Reading the interface of a minibinder against adenine phosphoribosyltransferase

A phenylalanine marks this site on bacterial adenine phosphoribosyltransferase, a purine salvage enzyme. It sits on a target strand that pairs with the fourth strand of an 86-residue minibinder, while nearby target loops meet other parts of the binder. All structures and binding effects here are computed, not measured.

Target sequence: MDIAAFIRHVPDYPKPGILFYDITPLLASPEAFGEVIERMADAAQPLRPTRIVAAEARGFLFAAPLARRLGVGLAPVRKPGKLPCEAFEASYDLEYGSNTLCLHKDALTPADRVLIVDDVLATGGTLDAMIRLVGQSGATVAGCCMLMELDALGGRKVLGDIPLSVLLHV

Starting binder: GDDDGITMTPLAARRLPDGDDPDVVTWVVLALLEFEDGDEALLVITVTKPKDVDFDPAKVSMPWIDEGYKDENGDVVSLEAIAINV

Structure prediction before any mutation:
């Protein structure tokens, strides 16, 4: 199945000159969405993850069904102020600013082997922050699954030797 | 910038390795689009320009996208923009 065919290209949206990549046909197709989850599960199964970690908001759309498919739990990473209990924090710098992400201190144990899941790998800042949050919990990162990578931005460099599965490249 | 309820904020930029033409430079700029309703998209802007034309990736804005950018001297800068729903 060509899952890229389920990404709608909307020209001149939201403004003239922009080509908008709309993932909603992918999400709406039981066959295409199921294929994405099965490909992620096939890549993840050999890594024997015990927990999925994913960032809000669209990362949850893939992480939740994948967690169910693998039979493991999901620990959400969220922006500051969104988690109700004590949380670890990790900040990452962008060339034009910075962001902070949070994970509950009790979400992981040192025995956990974590699969990180997100929709888009761009600069790798979000991914790097999630790696550091997992490290603060004493757990290890077993691998990473992404729907899409923006190749020119070089984000995969943050992973070093951590396995990465990417389904689509832009 | 501010354009009818859509905010564009530059996040990062990368100068790509030089291609076959040593007098042309290519940049990739990542920006965040924010819509009035709180939805977001990533904007990937590829800028191709002459080497001796000044370019500040922090100043890329919505008005420049649809026709290709010309600098203050009228020199042509080519833009290609892709938005990704995130």
């Amino acid at each position: 199945m060509d899952i890229a065919a389920f990404i709608r290209h909307v020209p001149d949206y939201p403004k003239p000159g922009i080509l908008f990549y709309d993932i909603t046909p992918l999400l709406a197709s039981p066959e295409a969405f199921g294929e994405v989850i099965e490909r992620m599960a096939d890549a993840a199964q050999p890594l024997r993850p015990t927990r999925i970690v994913a960032a809000e908001a669209r990362g949850f759309l893939f992480a939740a069904p994948l967690a169910r498919r693998l039979g493991v739990g999901l620990a959400p990473v969220r922006k500051p102020g969104k988690l109700p209990c004590e949380a670890f924090e990790a900040s990452y710098d962008l060339e034009y600013g910075s962001n902070t992400l949070c994970l509950h201190k009790d979400a992981l144990t040192p025995a956990d082997r974590v699969l990180i899941v997100d929709d888009v790998l761009a600069t790798g800042g979000t991914l790097d922050a999630m790696i550091r949050l997992v490290g603060q919990s004493g757990a290890t990162v077993a691998g990473c699954c992404m729907l899409m990578e923006l190749d020119a931005l070089g984000g995969r460099k943050v992973l070093g030797d951590i396995p990465l599965s990417v389904l689509l490249h832009v | 910038g501010d354009d009818d309820g859509i905010t564009m904020t530059p996040l990062a930029a990368r100068r790509l390795p030089d291609g076959d033409d040593p007098d042309v430079v290519t940049w990739v700029v990542l920006a965040l689009l924010e819509f009035e309703d709180g939805d977001e998209a990533l904007l990937v802007i590829t800028v191709t320009k002459p080497k001796d034309v000044d370019f500040d990736p922090a100043k890329v804005s919505m008005p420049w996208i649809d026709e290709g950018y010309k600098d203050e001297n009228g020199d042509v800068v080519s833009l290609e923009a892709i938005a990704i729903n995130v």

Each trial makes a swap in the incumbent, the best design so far, and only a predicted improvement is carried forward.

Problem 1. Leu30, on the binder's second strand, rests against target Ala122 and Leu153. Is L30D worth making?

Solution. Probably not; binding is predicted to fall. Asp30 hydrogen-bonds to target Thr123 but gives up leucine's contacts. A charged group likely suits this nonpolar patch poorly.

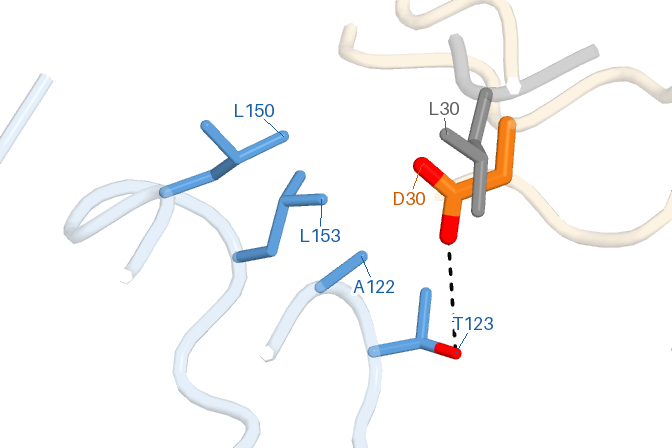
L30D, with the old side chain gray, the new one orange, and target Ala122, Thr123, Leu150 and Leu153 blue. These views use one predicted model apiece and draw its polar contacts as dashes; the text goes by what most predictions agree on, which may be fewer bonds.

Problem 2. Ala81, on the binder's fourth strand, touches target Ile18 and pairs with the backbone of target Leu19. Say what A81M does to the interaction.

Solution. It is predicted to tighten it, and this design becomes the incumbent. Met81 keeps those contacts and also reaches target Gly17. The longer nonpolar chain probably covers more of the target loop, although binder Asp3 and Ile65 lose contacts.

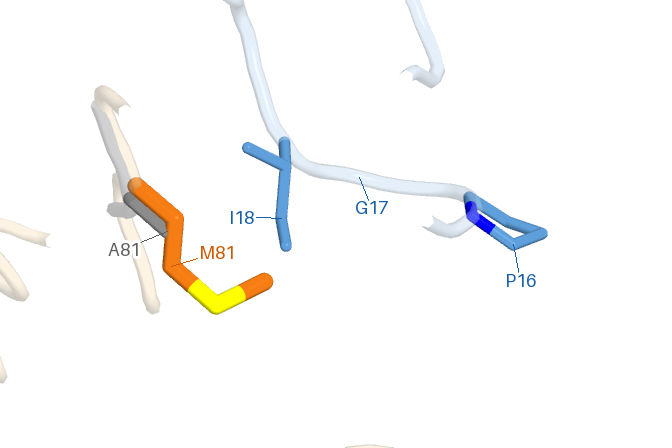
A81M beside target Pro16, Gly17 and Ile18.

Problem 3. On the same strand, binder Ala83 touches target Phe20 and shares backbone hydrogen bonds with target Leu19 and Tyr21. What's the binding verdict on A83L?

Solution. Unfavorable: weaker binding is predicted. Leu83 keeps the pairing and adds target Pro14 and Ile18, but binder Leu33 loses its hold on that proline. The extra bulk may crowd an already filled space.

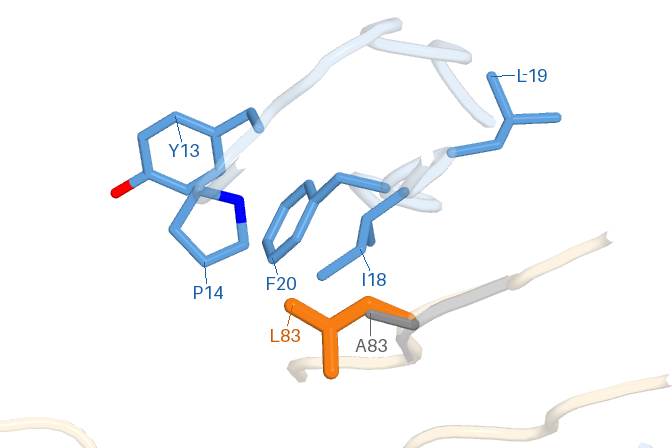
A83L among target Pro14, Ile18 and Phe20.

Problem 4. Asp3, in a binder loop, now only grazes target Lys15. Would the binder bind better or worse after D3E?

Solution. Neither; predicted binding is similar. Glu3 finds no lasting partner on the target, suggesting that this position contributes little.

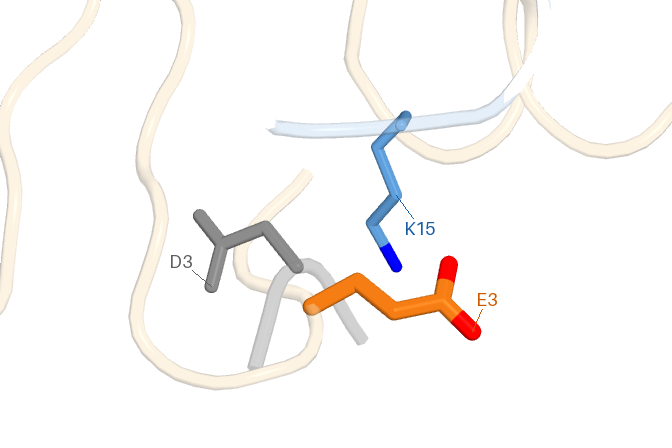
D3E near target Lys15.

Problem 5. Binder Ala83 lies against target Phe20 within the strand pairing. Classify the effect of A83S on affinity: enhancing, neutral or detrimental?

Solution. Detrimental, by prediction. Ser83 still touches target Phe20, but its backbone bonds to target Leu19 and Tyr21 disappear, and binder Ile84 leaves that tyrosine. A hydroxyl in this snug, nonpolar spot may unsettle the pairing.

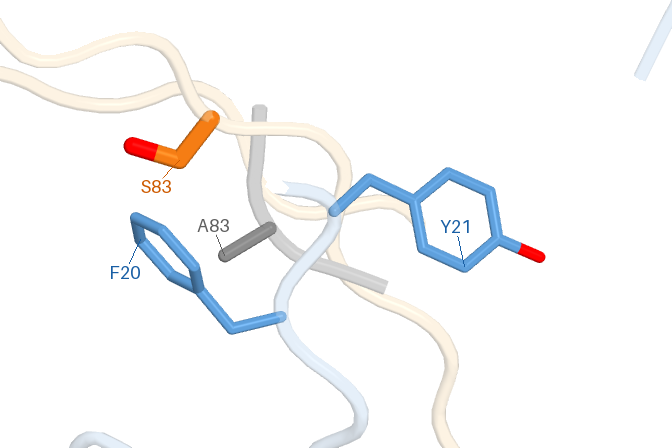
A83S by target Phe20 and Tyr21, with the old binder laid onto the new pose.

Problem 6. Ile6, in a binder loop, leans on target Pro14. Is I6V worth making?

Solution. Not for binding; no change is expected. Val6 meets the same proline, so isoleucine's extra carbon seems dispensable.

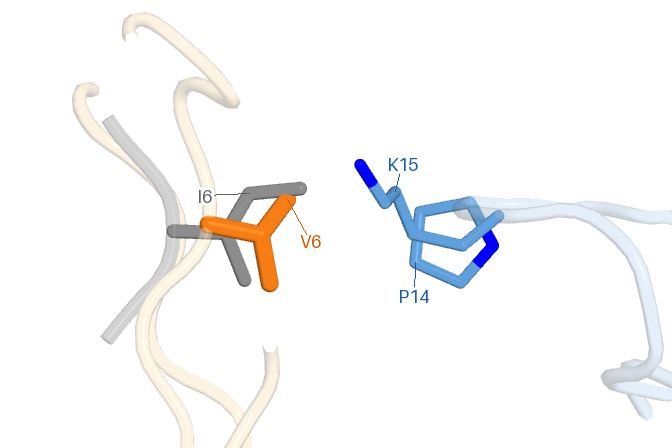
I6V beside target Pro14 and Lys15.

Problem 7. Ala13, on the binder's first strand, hydrogen-bonds through its backbone to target Glu95. Say what A13S does to the interaction.

Solution. Nothing notable; it is predicted to hold. Ser13 adds hydrogen bonds to target Glu95 and Tyr96, while binder Arg14 loses its salt bridge to that glutamate, among other shifts. Gains and losses may cancel.

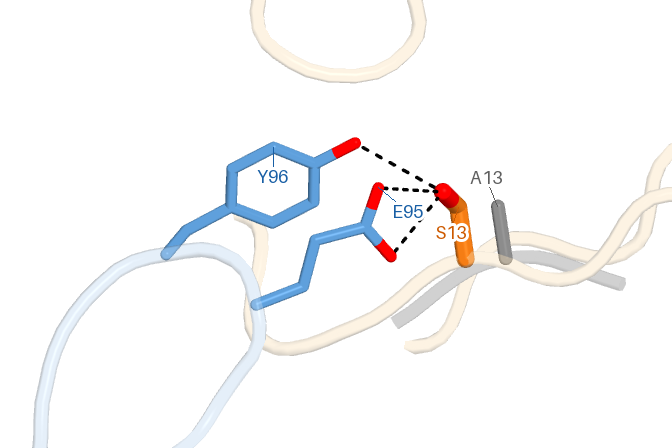
A13S with target Glu95 and Tyr96.

Problem 8. In the incumbent, binder Leu30 sits against target Leu153. What's the binding verdict on L30Q?

Solution. Unfavorable: modelled binding weakens. Gln30 keeps that contact and hydrogen-bonds to target Thr123, but binder Ile84 parts from target Met148 and Leu150, and binder Arg14 loses its salt bridge. Since aspartate also fares worse, the trouble is probably polarity rather than charge alone.

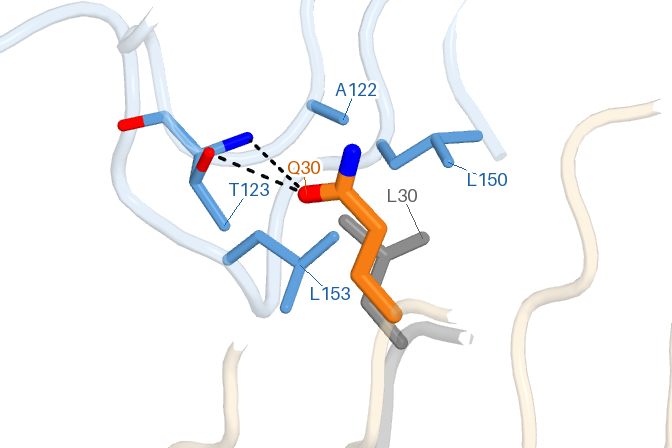
L30Q among target Ala122, Thr123, Leu150 and Leu153.

Problem 9. Val28, on the binder's second strand, contacts target Ala152. Would the binder bind better or worse after V28E?

Solution. Worse, according to the prediction. Glu28 merely brushes target Ala152 and Leu153, and binder Arg14 loses its salt bridge and its packing against that leucine. A carboxylate is likely a poor partner for this nonpolar stretch of helix.

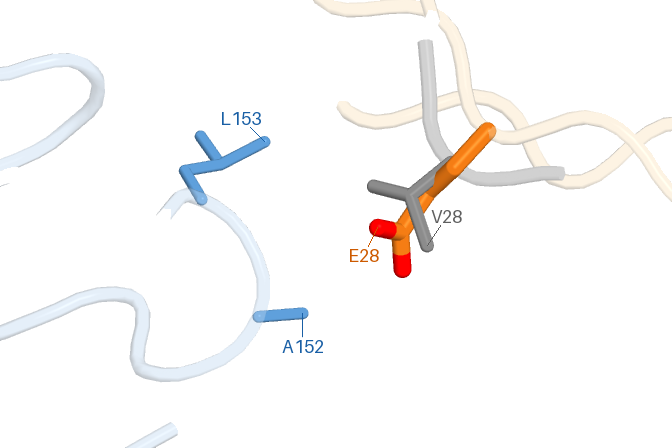
V28E near target Ala152 and Leu153.

Problem 10. Asp66, on the binder's helix, forms a salt bridge with target Lys15. Classify the effect of D66W on affinity: enhancing, neutral or detrimental?

Solution. Neutral, as computed. Trp66 lies against target Lys15 and Pro16, so new packing may roughly repay the lost charge pair.

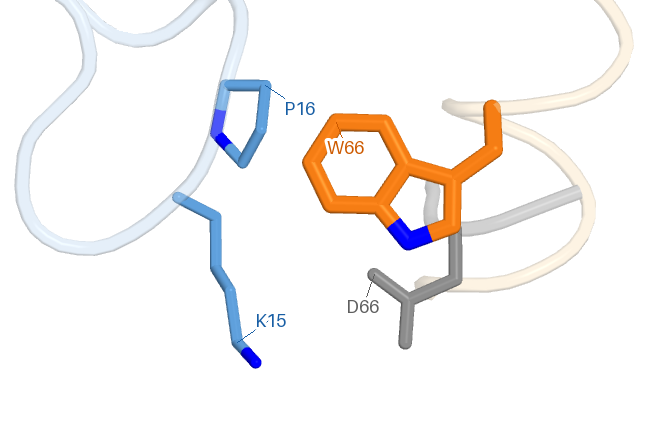
D66W beside target Lys15 and Pro16.

Problem 11. Glu40, on the binder's third strand, makes a salt bridge with target Lys79. Is E40Q worth making?

Solution. Not for binding, which is expected to stay level. Gln40 drops the bridge and just skims target Arg58. Salt bridges often yield little once the cost of shedding water is paid, which may apply here.

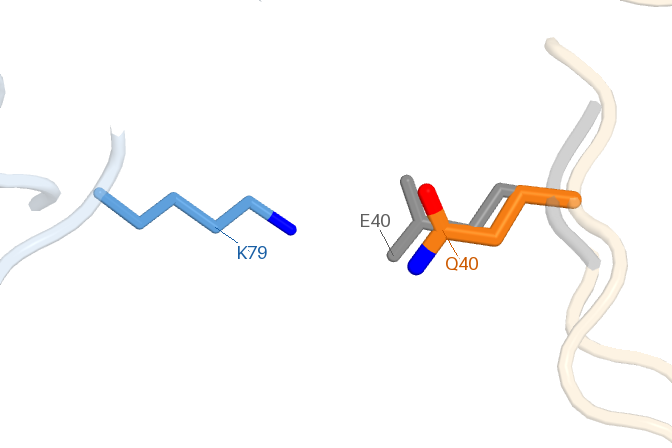
E40Q near target Lys79.

Problem 12. Asn85, in the binder's tail, touches and hydrogen-bonds to target Arg58. Say what N85Q does to the interaction.

Solution. Nothing of note; the modelled interaction holds. Gln85 bonds to the arginine through its backbone and rests on target Phe20, apparently an even exchange.

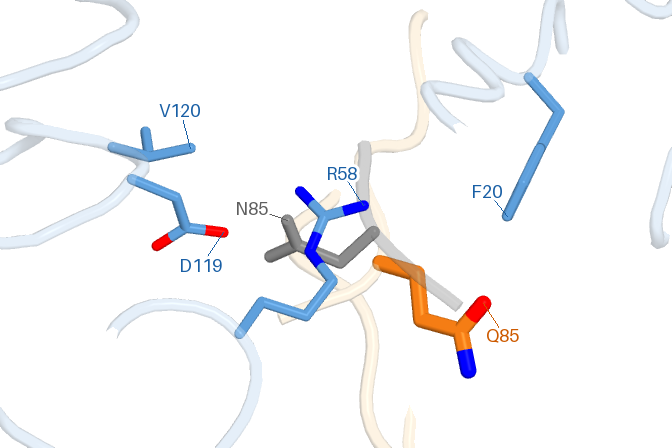
N85Q among target Phe20, Arg58, Asp119 and Val120.

Problem 13. Binder Ala83 meets target Phe20 while pairing with target Leu19 and Tyr21. What's the binding verdict on A83I?

Solution. Strongly unfavorable: far weaker binding is predicted. Ile83 keeps the pairing and reaches target Pro14 and Ile18, but binder Leu33 and Leu43 lose their respective contacts with them. Isoleucine branches next to the backbone, which probably makes it even harder to fit than leucine.

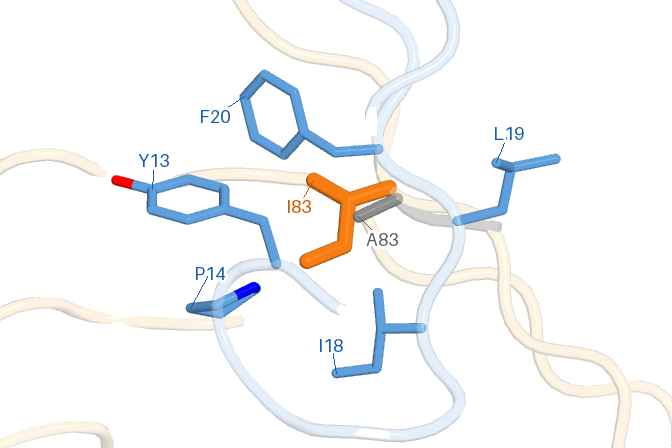
A83I among target Pro14, Ile18 and Phe20.

Problem 14. Pro22, in a binder loop, makes no consistent contact with the target. Would the binder bind better or worse after P22D?

Solution. Neither; binding is expected to be similar. Asp22 also stays clear of the target, probably too far away to matter, although binder Ala13 loses its bond to target Glu95.

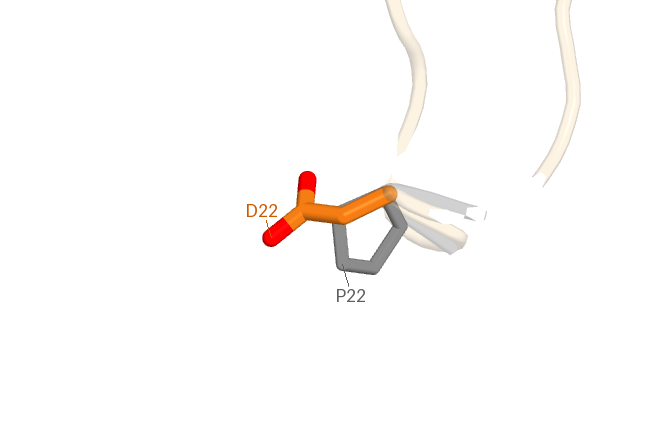
P22D, with no target residue close enough to draw.

Problem 15. Ala58, in a binder loop, touches target Tyr96. Classify the effect of A58Q on affinity: enhancing, neutral or detrimental?

Solution. Neutral in the prediction. Gln58 meets the same tyrosine and gains no hydrogen bond to the target, so its amide seems to add little.

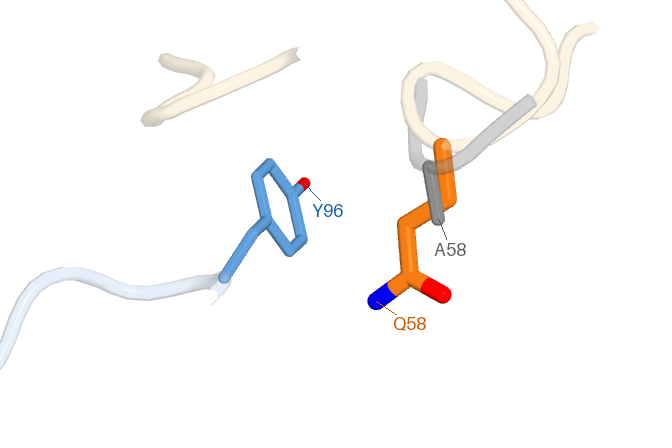
A58Q beside target Tyr96.

Problem 16. Asp4, in a binder loop, forms a salt bridge with target Lys15. Is D4T worth making?

Solution. Not for binding; no real change is predicted. Thr4 rests against the lysine instead, suggesting that this position need not carry a charge.

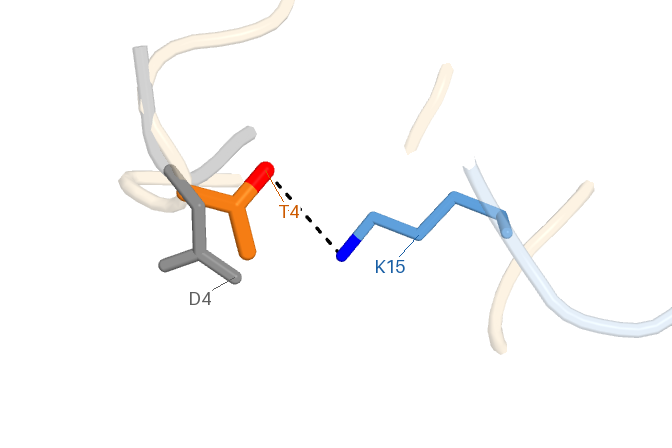
D4T near target Lys15.

Problem 17. Met62, on the binder's helix, lies against target Lys15. Say what M62W does to the interaction.

Solution. It tightens the predicted interaction, and this design becomes the incumbent. Trp62 touches both Lys15 and Ile18 of the target. Its broad ring probably covers the lysine's hydrocarbon stem and the isoleucine more fully than methionine can.

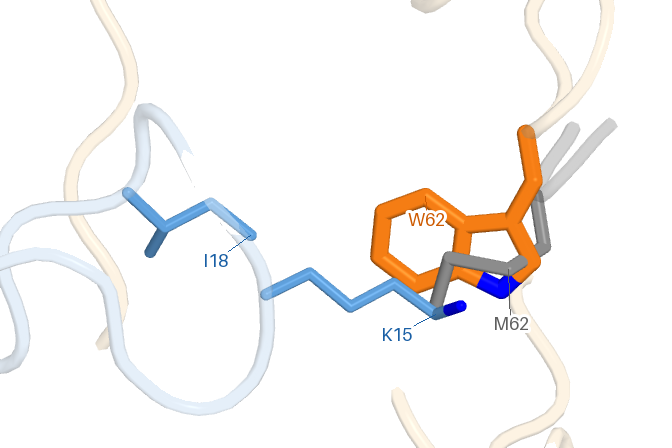
M62W beside target Lys15 and Ile18.

The best design overall carries A81M and M62W. Its predicted binding is far better than that of the starting binder, and its interface is modelled with confidence.

Final binder: GDDDGITMTPLAARRLPDGDDPDVVTWVVLALLEFEDGDEALLVITVTKPKDVDFDPAKVSWPWIDEGYKDENGDVVSLEMIAINV

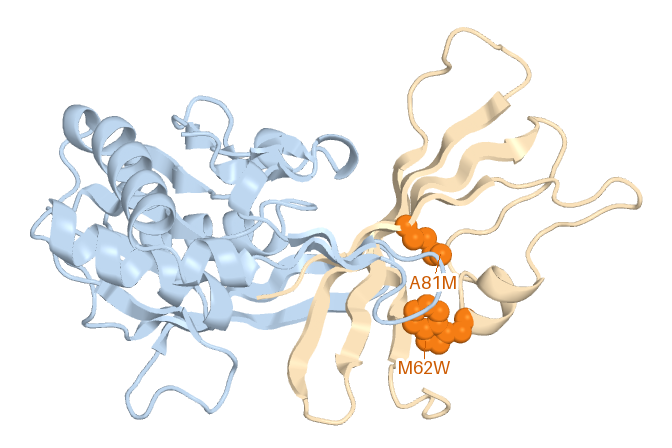
The final complex, with the target pale blue, the binder pale orange, and the A81M and M62W side chains as orange spheres.

The predictions favor a binder that pairs its fourth strand with target Leu19 and Tyr21 and covers the target loop from Pro14 to Ile18 with nonpolar side chains. Larger residues help at binder positions 81 and 62, as methionine and tryptophan. Binder position 83, against target Phe20, appears to need something both small and nonpolar: alanine beats serine, leucine and especially isoleucine.

Binder Val28 and Leu30 are best kept hydrophobic against target Ala152 and Leu153. The backbone pairing of binder Leu11 with target Glu95 and Tyr96 also persists, as does the packing of binder Ile84 against target Met148 and Leu150, though no swap tests either position. The swaps tried at binder positions 3, 4, 6, 13, 22, 40, 58, 66 and 85 barely move predicted binding, even when they remove a salt bridge. What the predictions discourage is bulk or polarity at binder position 83, and trading nonpolar packing at 28 or 30 for a charge or a hydrogen bond.